The target is Imm1, an immunity protein from the bacterium Chitinophaga; proteins of this kind protect a bacterium from toxins. The binder is a nanobody, a small single-domain antibody that reaches its target mostly through three loops, CDR1, CDR2 and CDR3. Every structure and binding outcome described here was computed by a structure prediction model, and none was measured.

Target sequence: MKLSVDSWIENRNYSNDKDIKESDEAVTALQTLNGKNVTQLIVGDINGFMLIGGGPELFVVTQVVGEDKVFFNLINPGCVSDEEEITLVTGGQAGGFPKKKCVPLALAEQALTYYVKHGDRSPSLKWEE

Starting binder sequence: QVQLQESGGGLVQAGGSLRLSCAASGSDVSTYGMGWYRQAPGKQREFVAISDDELNSYAGSVKGRFTISRDNAKNTVYLQMNSLEPEDTAVYYCNVQNQDDEYWGQGTQVTVSA

Here is the predicted structure of the unmutated complex.
């Protein structure tokens, strides 16, 4: 499974790419996202990928599935507001994200660990298409 | 439909321990994610811990002090809270969820005195 993490110097991305076998490698890389120059992790293979953006405290987690690019976003069950947005830096770009899609590190780690092991969304977490 | 009942809250001195329980009824929840959230006065509800079939995860503020466990035969999740601090004072809510469903308990009060 391939892991990619961005690294921005000014306007240029110097991505750090490697092949991984264990979920611990992906989780260690996720912990380096700082919302500044390291802002996006992608993990996947020929069947699809998981994209995690933001940091250091809040993240957006998206699974992209199949040729048709079906998108599933991890939902933060501790958030009750549908109307508020949080600014996160993903792929080196600031964007507004619904607060309900901004999850803490521990939930992002849970989703990422399951994805590396099984190639799918964790069934124990809440997702929205 | 699932109903959740938390128990085990109370008043404890700093450095003490409590064990919270959350019993689920109505359906088997062994395949669900089961976890704990808490809300202190004047703050937003925050994540504490989650357990599924493969992994337990914790908020950084409780890691090493709190342990989540589950007993699928009793349809119950537990939170063992050690080395309690006044900042742990909150209402603790049980959460049970999967992709489609989301259930919450009514909460149990934990108060940690100095």
């Amino acid at each position: 499974m391939k892991l990619s993490v961005d690294s921005w110097i000014e306007n240029r991305n110097y991505s750090n790419d490697k092949d991984i076998k264990e979920s611990d490698e992906a989780v260690t890389a996720l912990q380096t996202l700082n919302g500044k120059n390291v802002t996006q992790l992608i993990v996947g293979d020929i069947n699809g990928f998981m994209l995690i953006g933001g940091g250091p405290e809040l993240f957006v987690v998206t699974q992209v599935v199949g040729e048709d690019k079906v998108f599933f976003n991890l939902i933060n069950p501790g958030c009750v507001s549908d109307e508020e947005e949080i600014t996160l830096v993903t792929g080196g770009q600031a964007g507004g994200f619904p607060k309900k899609k901004c999850v803490p590190l521990a939930l992002a780690e849970q989703a990422l660990t399951y994805y590396v092991k099984h190639g799918d969304r964790s069934p124990s977490l809440k997702w929205e298409e | 439909q699932v109903q959740l009942q938390e128990s085990g809250g109370g008043l404890v001195q700093a450095g003490g321990s409590l064990r919270l329980s959350c019993a689920a009824s109505g359906s088997d929840v062994s395949t669900y994610g089961m976890g704990w959230y808490r809300q202190a006065p004047g703050k937003q509800r925050e994540f504490v811990a989650i357990s599924d079939d493969e992994l337990n995860s914790y908020a950084g503020s409780v890691k090493g002090r709190f342990t989540i466990s589950r007993d699928n035969a009793k349809n119950t999740v537990y939170l063992q809270m050690n080395s309690l601090e006044p900042e742990d004072t909150a209402v603790y809510y049980c959460n049970v969820q999967n992709q489609d469903d989301e259930y919450w308990g009514q909460g149990t009060q934990v108060t940690v005195s100095a």

Residues are numbered sequentially along each chain, not by an antibody scheme. The modelled site on the target combines a helical face (Ala106, Leu107, Gln110, Thr113, His118), a loop around Pro77, and a stretch from Ser124 to Trp127. It is part greasy, part polar, with charged residues such as Glu109, Lys117, Asp120, Arg121 and Lys126 in or near it. In the starting design, CDR2 lies along the helices, while CDR3 reaches Pro77, Lys126 and Trp127. Each step below tests a change on the best design so far.

### Step 1: L55I

This substitution swaps one greasy CDR2 side chain for another of the same size. Bearing L55I, the binder is predicted to bind the target less strongly. Leu55 packed against the target's Gln110 and Thr113, and its backbone hydrogen-bonded to Gln110. Ile55 kept all of that and added packing on the target's Tyr114, so the contacts don't explain the loss. The starting design stayed the best so far.

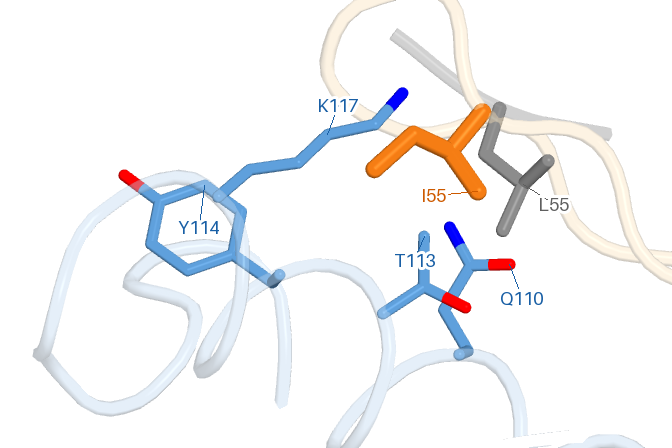
L55I beside the target's Gln110, Thr113 and Tyr114, with the old side chain in gray, the new one in orange and the target in blue. Only one of the repeated predictions is pictured each time, with dashes for its possible hydrogen bonds; only those that persist from model to model count as bonds in the text.

### Step 2: N56R/N98P

One substitution put a positive charge in CDR2, the other a proline in CDR3. Following N56R/N98P, the target is predicted to be bound far worse than by the best design so far. Both asparagines had made only slight contact, Asn56 with the target's Gln110 and Asn98 with the stretch from Pro123 to Lys126. The variant's placement was too uncertain to read new contacts. Proline's rigidity may have disturbed CDR3, but the pair was not separated. The starting design was kept.

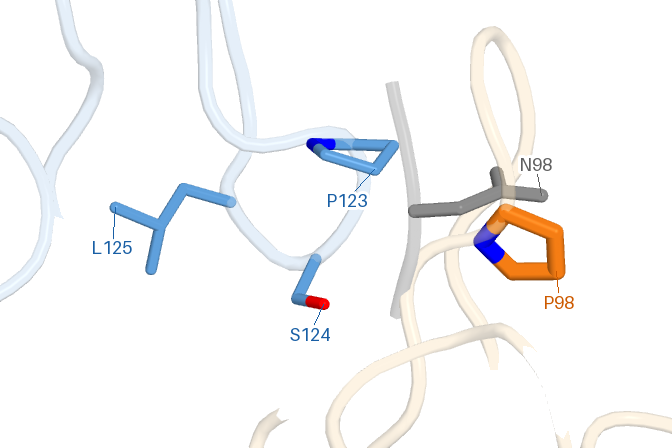
N98P in CDR3, near the target's Pro123, Ser124 and Leu125.

### Step 3: G33Y/S57N

Here CDR1 received a large aromatic residue in place of glycine, and CDR2 a longer polar side chain in place of serine. The predicted affinity conferred by G33Y/S57N trails far behind that of the best design so far. Gly33 sat lightly against the target's Ser124, while Ser57 packed on Ala106 and hydrogen-bonded to Gln110. No reliable pose emerged for the variant. Tyrosine's bulk may have been too much beside Ser124, though this pair alone cannot show which change did the harm. The starting design remained in place.

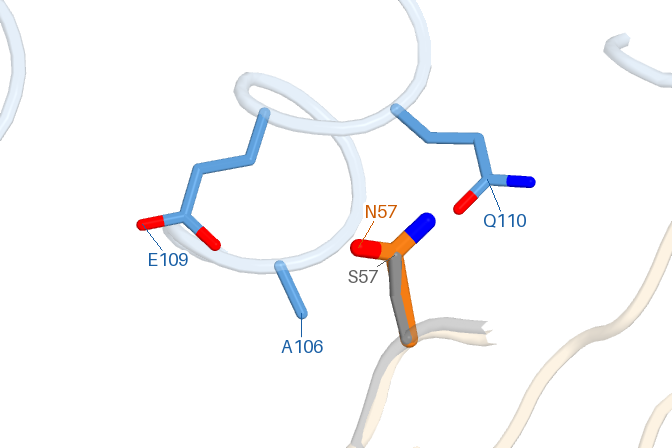
S57N laid onto the earlier design's pose, near the target's Ala106, Glu109 and Gln110.

### Step 4: I50W/Q99G

CDR2 gained a large aromatic side chain, and CDR3 lost a side chain altogether. Once the I50W/Q99G variant is considered, binding to the target is expected to stay about level with the best design so far. Ile50 had packed on the target's Leu107; Trp50 packed on Gln110 and Leu125 instead and hydrogen-bonded to Ser124. Gln99 had packed on Trp127; Gly99 kept only a backbone-to-backbone hydrogen bond with Pro123. The new tryptophan contacts may have offset the lost glutamine packing. With no gain, the pair was not carried forward.

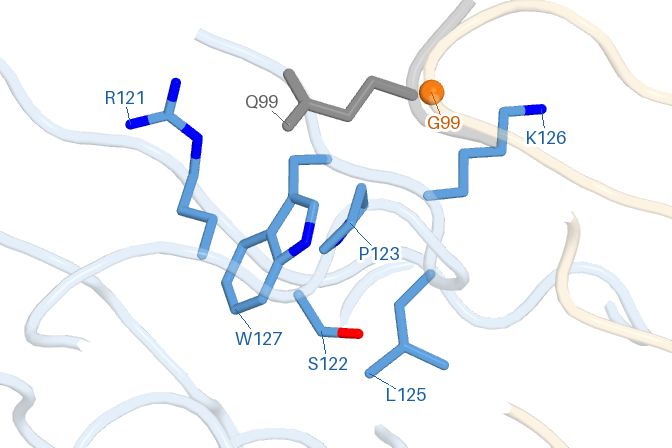
Q99G in CDR3, near the target's Pro123, Leu125 and Trp127.

### Step 5: Q97F/Q99I

Two polar CDR3 side chains became greasy ones. With Q97F/Q99I, the predicted affinity of the binder for the target falls sharply. Gln97 had lightly touched the target's Pro77, Ser124, Leu125 and Lys126, and Gln99 had packed on Trp127. The model could not settle on how the variant sits. Greasy side chains may suit this partly polar, charged area poorly, but the two effects cannot be told apart. The starting design still led.

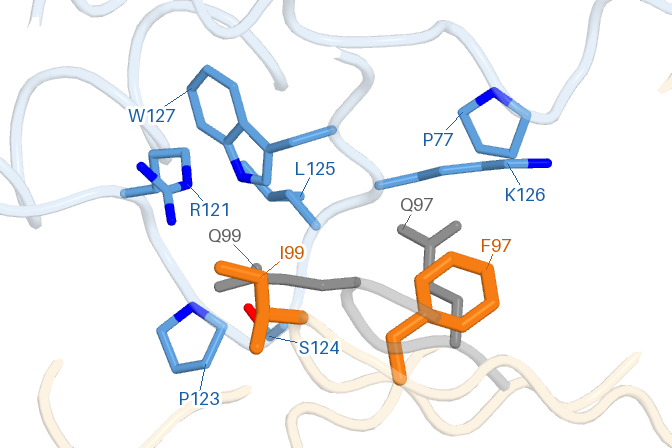
Q97F and Q99I in CDR3, near the target's Pro77, Lys126 and Trp127.

### Step 6: S57D/E102D

CDR2 gained a negative charge, while CDR3 kept its charge on a shorter side chain. Model output for S57D/E102D: severely impaired predicted binding to the target. Ser57 had packed on the target's Ala106 and hydrogen-bonded to Gln110; Glu102 had packed on Pro77 and formed a salt bridge with Lys126. The variant's contacts could not be assigned with confidence. An acid at 57 may be repelled by the target's nearby Glu109, but the pair leaves blame open. Neither change was kept.

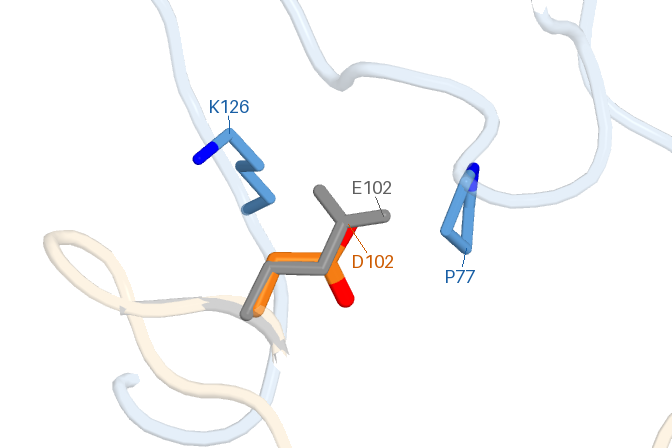
E102D laid onto the earlier design's pose, near the target's Pro77 and Lys126.

### Step 7: Q97N

This substitution shortened a CDR3 side chain and kept its polar amide. Bearing Q97N, the binder is predicted to bind the target with about the same strength. Like Gln97, Asn97 made only light contact around the target's Pro77, Ser124 and Lys126. Elsewhere, the binder's Glu102 gained packing on Lys126, while its Asp52 lost a hydrogen bond to Ser124. Similar chemistry and small, mixed contact changes fit the level result. The starting design was retained.

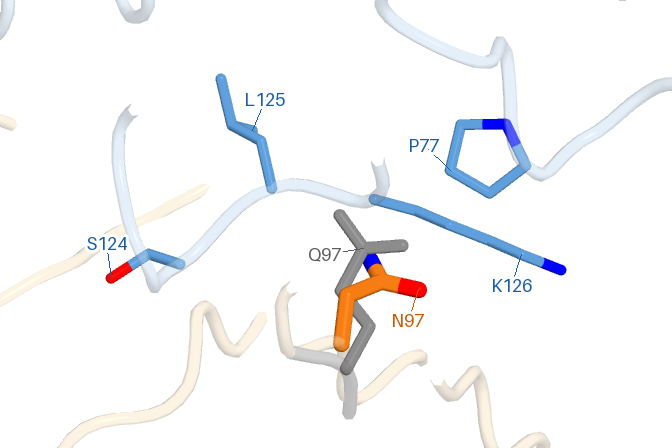
Q97N in CDR3, near the target's Pro77, Ser124 and Lys126.

### Step 8: S57D

The CDR2 acid from step 6 was now tried alone. Following S57D, the target is predicted to be bound far worse than by the best design so far. The serine's packing on the target's Ala106 and its hydrogen bond to Gln110 had no dependable replacement in the model. Repulsion from the target's Glu109 is again a plausible reason. S57D is thus enough by itself for a large predicted loss, although step 6 still says little about E102D. The starting design stood.

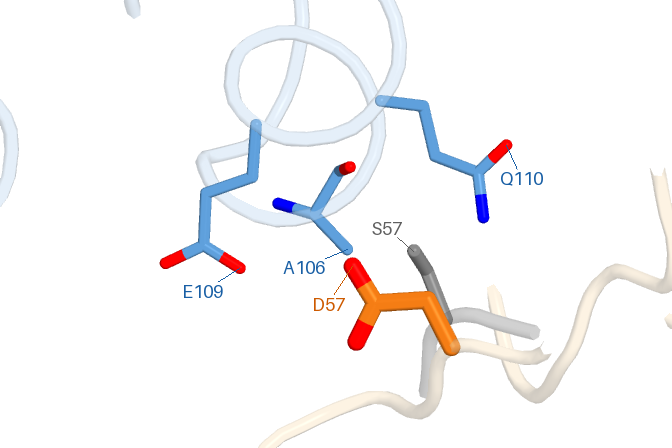
S57D in CDR2, near the target's Ala106, Glu109 and Gln110.

### Step 9: Q99R

A neutral CDR3 side chain became a long, positively charged one. The predicted affinity conferred by Q99R far exceeds that of the best design so far. Gln99 had packed on the target's Trp127. Arg99 kept that packing, added Arg121 and Pro123, formed a salt bridge with Asp120 and hydrogen-bonded to the backbone of Arg121. Its own backbone paired with Pro123, Leu125 and Trp127. The attraction to Asp120 probably outweighs the like charge of nearby Arg121. Elsewhere, the binder's Glu54 gained a salt bridge with Lys117, and Thr31 a backbone hydrogen bond to Ser124. Q99R was carried forward.

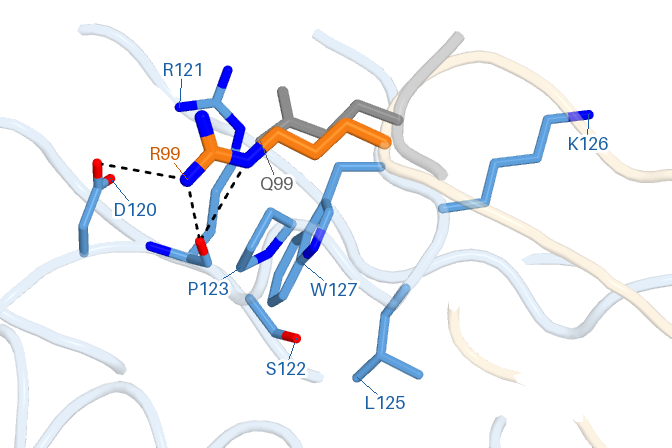
Q99R in CDR3, near the target's Asp120, Arg121, Pro123 and Trp127.

### Step 10: S57R/N95Y

With Arg99 in place, CDR2 received a positive charge and CDR3 an aromatic ring. Once the S57R/N95Y variant is considered, binding to the target is expected to decrease relative to the best design so far. Arg57 kept the serine's contacts with the target's Ala106 and Gln110, and added a salt bridge with Glu109 and a hydrogen bond to Thr113. Tyr95 packed on Pro77, which Asn95 had barely reached. Yet Thr31 lost its backbone hydrogen bond to Ser124, and Ile50 its packing on Gln110. Those losses may have outweighed the gains. The Q99R design remained the best so far.

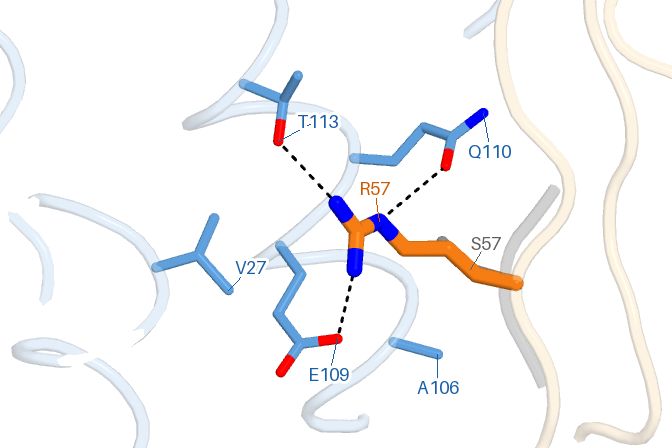
S57R in CDR2, near the target's Ala106, Glu109, Gln110 and Thr113.

### Step 11: S57N/E102D

Two substitutions seen earlier in other pairs came together on the Q99R design. With S57N/E102D, the predicted affinity of the binder for the target rises. Ser57 had packed on the target's Ala106 and Gln110 and hydrogen-bonded to Gln110; Asn57 packed on Ala106 and hydrogen-bonded to its backbone and to Glu109. Asp102 kept the glutamate's salt bridge with Lys126 and its packing on Pro77, but lost a hydrogen bond to the backbone of Gly78. A neutral amide may suit the spot beside Glu109, though the gain belongs to the pair. Both changes joined Q99R in the new best design so far.

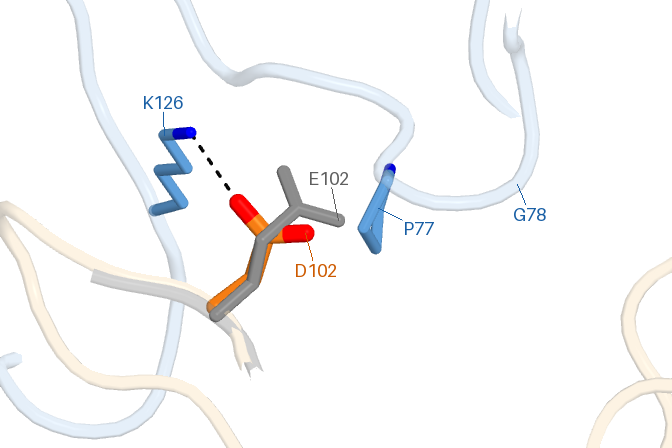
E102D in CDR3, near the target's Pro77, Gly78 and Lys126.

### Step 12: G33L/D100Q

CDR1 gained a greasy side chain, and CDR3 lost a negative charge. Model output for G33L/D100Q: severely impaired predicted binding to the target. Gly33 had paired backbone to backbone with the target's Ser124; Leu33 only packed on it, and the neighboring backbone hydrogen bond from Thr31 vanished too. Residue 100 touched Lys126 only lightly before and after. The added bulk at 33 may have displaced CDR1, but the pair was not separated. The step 11 design was kept.

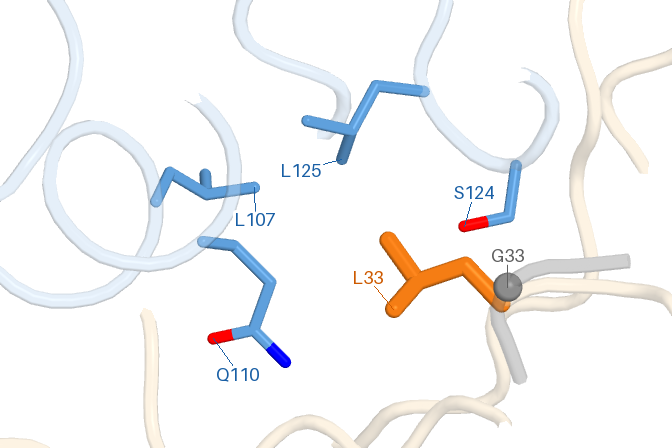
G33L in CDR1, near the target's Leu107, Gln110, Ser124 and Leu125.

### Step 13: N57D

This substitution traded the CDR2 amide for an acid of nearly the same size. Bearing N57D, the binder is predicted to bind the target far less strongly. Asn57 had hydrogen-bonded to the target's Glu109 and to the backbone of Ala106; for Asp57, no trustworthy placement was found. Because size hardly changed, charge repulsion from Glu109 is the likeliest reason. Asn57 stayed.

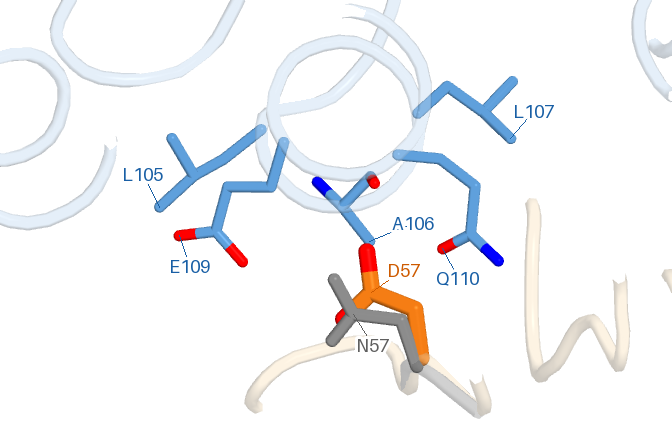
N57D laid onto the earlier design's pose, near the target's Ala106, Glu109 and Gln110.

### Step 14: E54G/D102G

Two acidic side chains, one in CDR2 and one in CDR3, were removed. Following E54G/D102G, the target is predicted to be bound far worse than by the best design so far. Glu54 had formed a salt bridge with the target's Lys117 and a hydrogen bond to His118, and Asp102 a salt bridge with Lys126. Neither glycine held a lasting contact with the target. Losing two charge pairs at once probably explains much of the drop, without showing which mattered more. Both acids were retained.

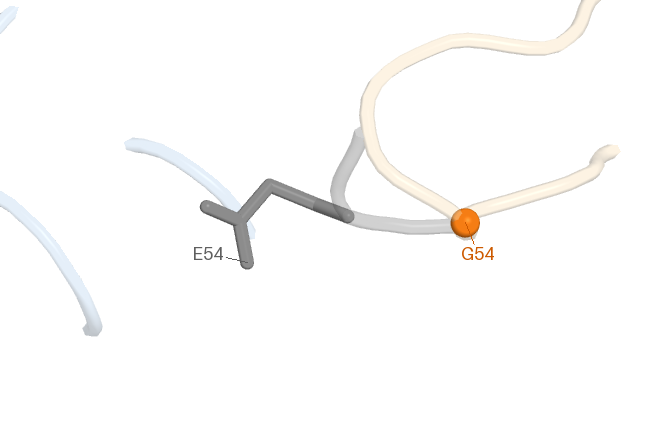
E54G in CDR2, with the old binder laid onto the new pose and no target residue close enough to be drawn.

### Step 15: G33T

The CDR1 glycine was replaced by a small, branched polar residue, this time alone. The predicted affinity conferred by G33T trails far behind that of the best design so far. Gly33 had paired with the backbone of the target's Ser124, and the variant's pose was too unsure to show what took over. Even a modest side chain may crowd this close contact. Gly33 stayed.

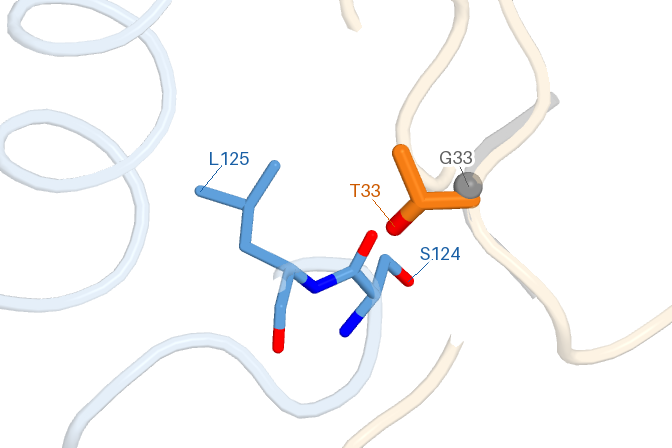
G33T laid onto the earlier design's pose, near the target's Ser124 and Leu125.

### Step 16: I50Y

A greasy CDR2 side chain became a larger aromatic one with a polar end. Once the I50Y variant is considered, binding to the target is expected to decrease greatly relative to the best design so far. Tyr50 kept the isoleucine's packing on the target's Leu107 and Gln110, and added packing on Leu125 and hydrogen bonds to Ser124. But the binder's Thr31 and Gly33 lost their backbone hydrogen bonds to that same Ser124. The larger side chain may have pushed CDR1 aside. Ile50 was kept.

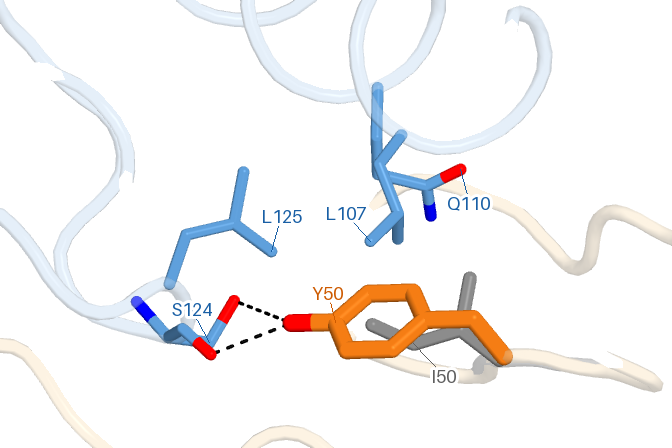
I50Y in CDR2, near the target's Leu107, Gln110, Ser124 and Leu125.

### Step 17: L55P/Q97E

CDR2 received a proline, and CDR3 a negative charge in place of a neutral amide. With L55P/Q97E, the predicted affinity of the binder for the target falls steeply. Leu55 had packed on the target's Gln110 and Thr113, with a backbone hydrogen bond to Gln110; Gln97 had packed on Leu125 and hydrogen-bonded to the backbone of Lys126. The variant gave no clear view of its contacts. Proline may have upset the backbone at 55, but Q97E was not tested alone. The step 11 design held its place.

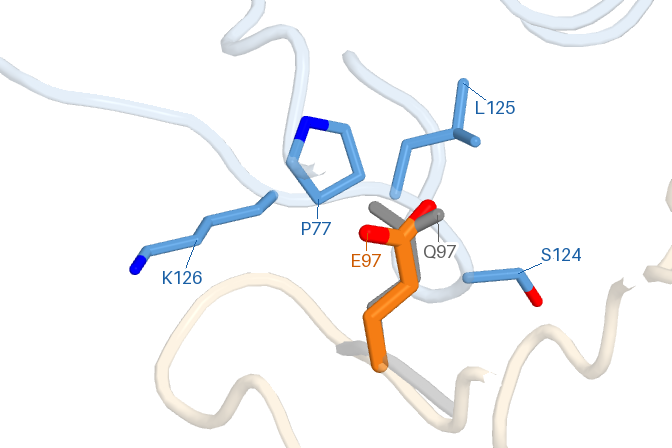
Q97E laid onto the earlier design's pose, near the target's Pro77, Ser124, Leu125 and Lys126.

### The final design

The overall best is the step 11 design, which carries Q99R, S57N and E102D. It is predicted to bind far better than the starting design.

Final binder sequence: QVQLQESGGGLVQAGGSLRLSCAASGSDVSTYGMGWYRQAPGKQREFVAISDDELNNYAGSVKGRFTISRDNAKNTVYLQMNSLEPEDTAVYYCNVQNRDDDYWGQGTQVTVSA

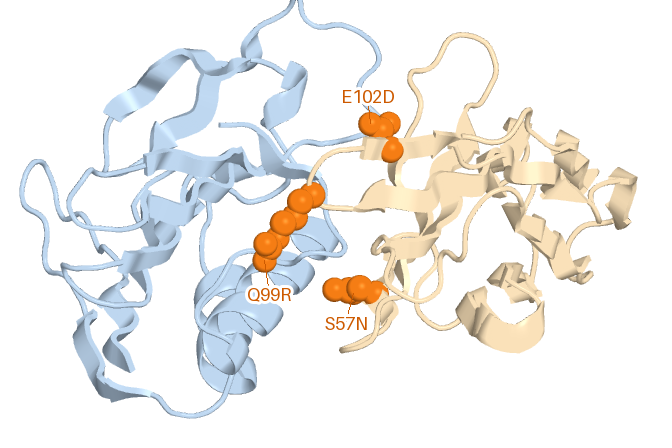
The whole final complex, with the target in pale blue, the binder in pale orange and the side chains that differ from the start as orange spheres.

### What this target wants from a binder

The clearest lesson is at binder position 99, where the predictions favor a long, positively charged side chain that can reach the target's Asp120 while packing near Trp127. Glycine there, paired with I50W, was only level, and isoleucine, paired with Q97F, came with a large loss.

At position 57, beside the target's Glu109, they favor a neutral polar side chain and speak firmly against aspartate, which failed alone in two backgrounds. Asparagine appeared in one gain and one loss, each time with a partner, so its own worth is unproven. Arginine reached Glu109, but its pair still lost ground.

Position 33 is best left as glycine: threonine alone was far worse, and tyrosine and leucine fared no better in pairs. At 50, isoleucine is favored over tyrosine in the final design, while tryptophan was tolerated in a pair at the start. At 55, leucine is favored over isoleucine, and proline looks risky.

Acids at 54 and 102 suit the target's Lys117 and Lys126, and removing both was costly. Position 97 accepts either glutamine or asparagine. Overall, the predictions favor matching charges to the target's own, and avoiding bulk where CDR1 meets Ser124.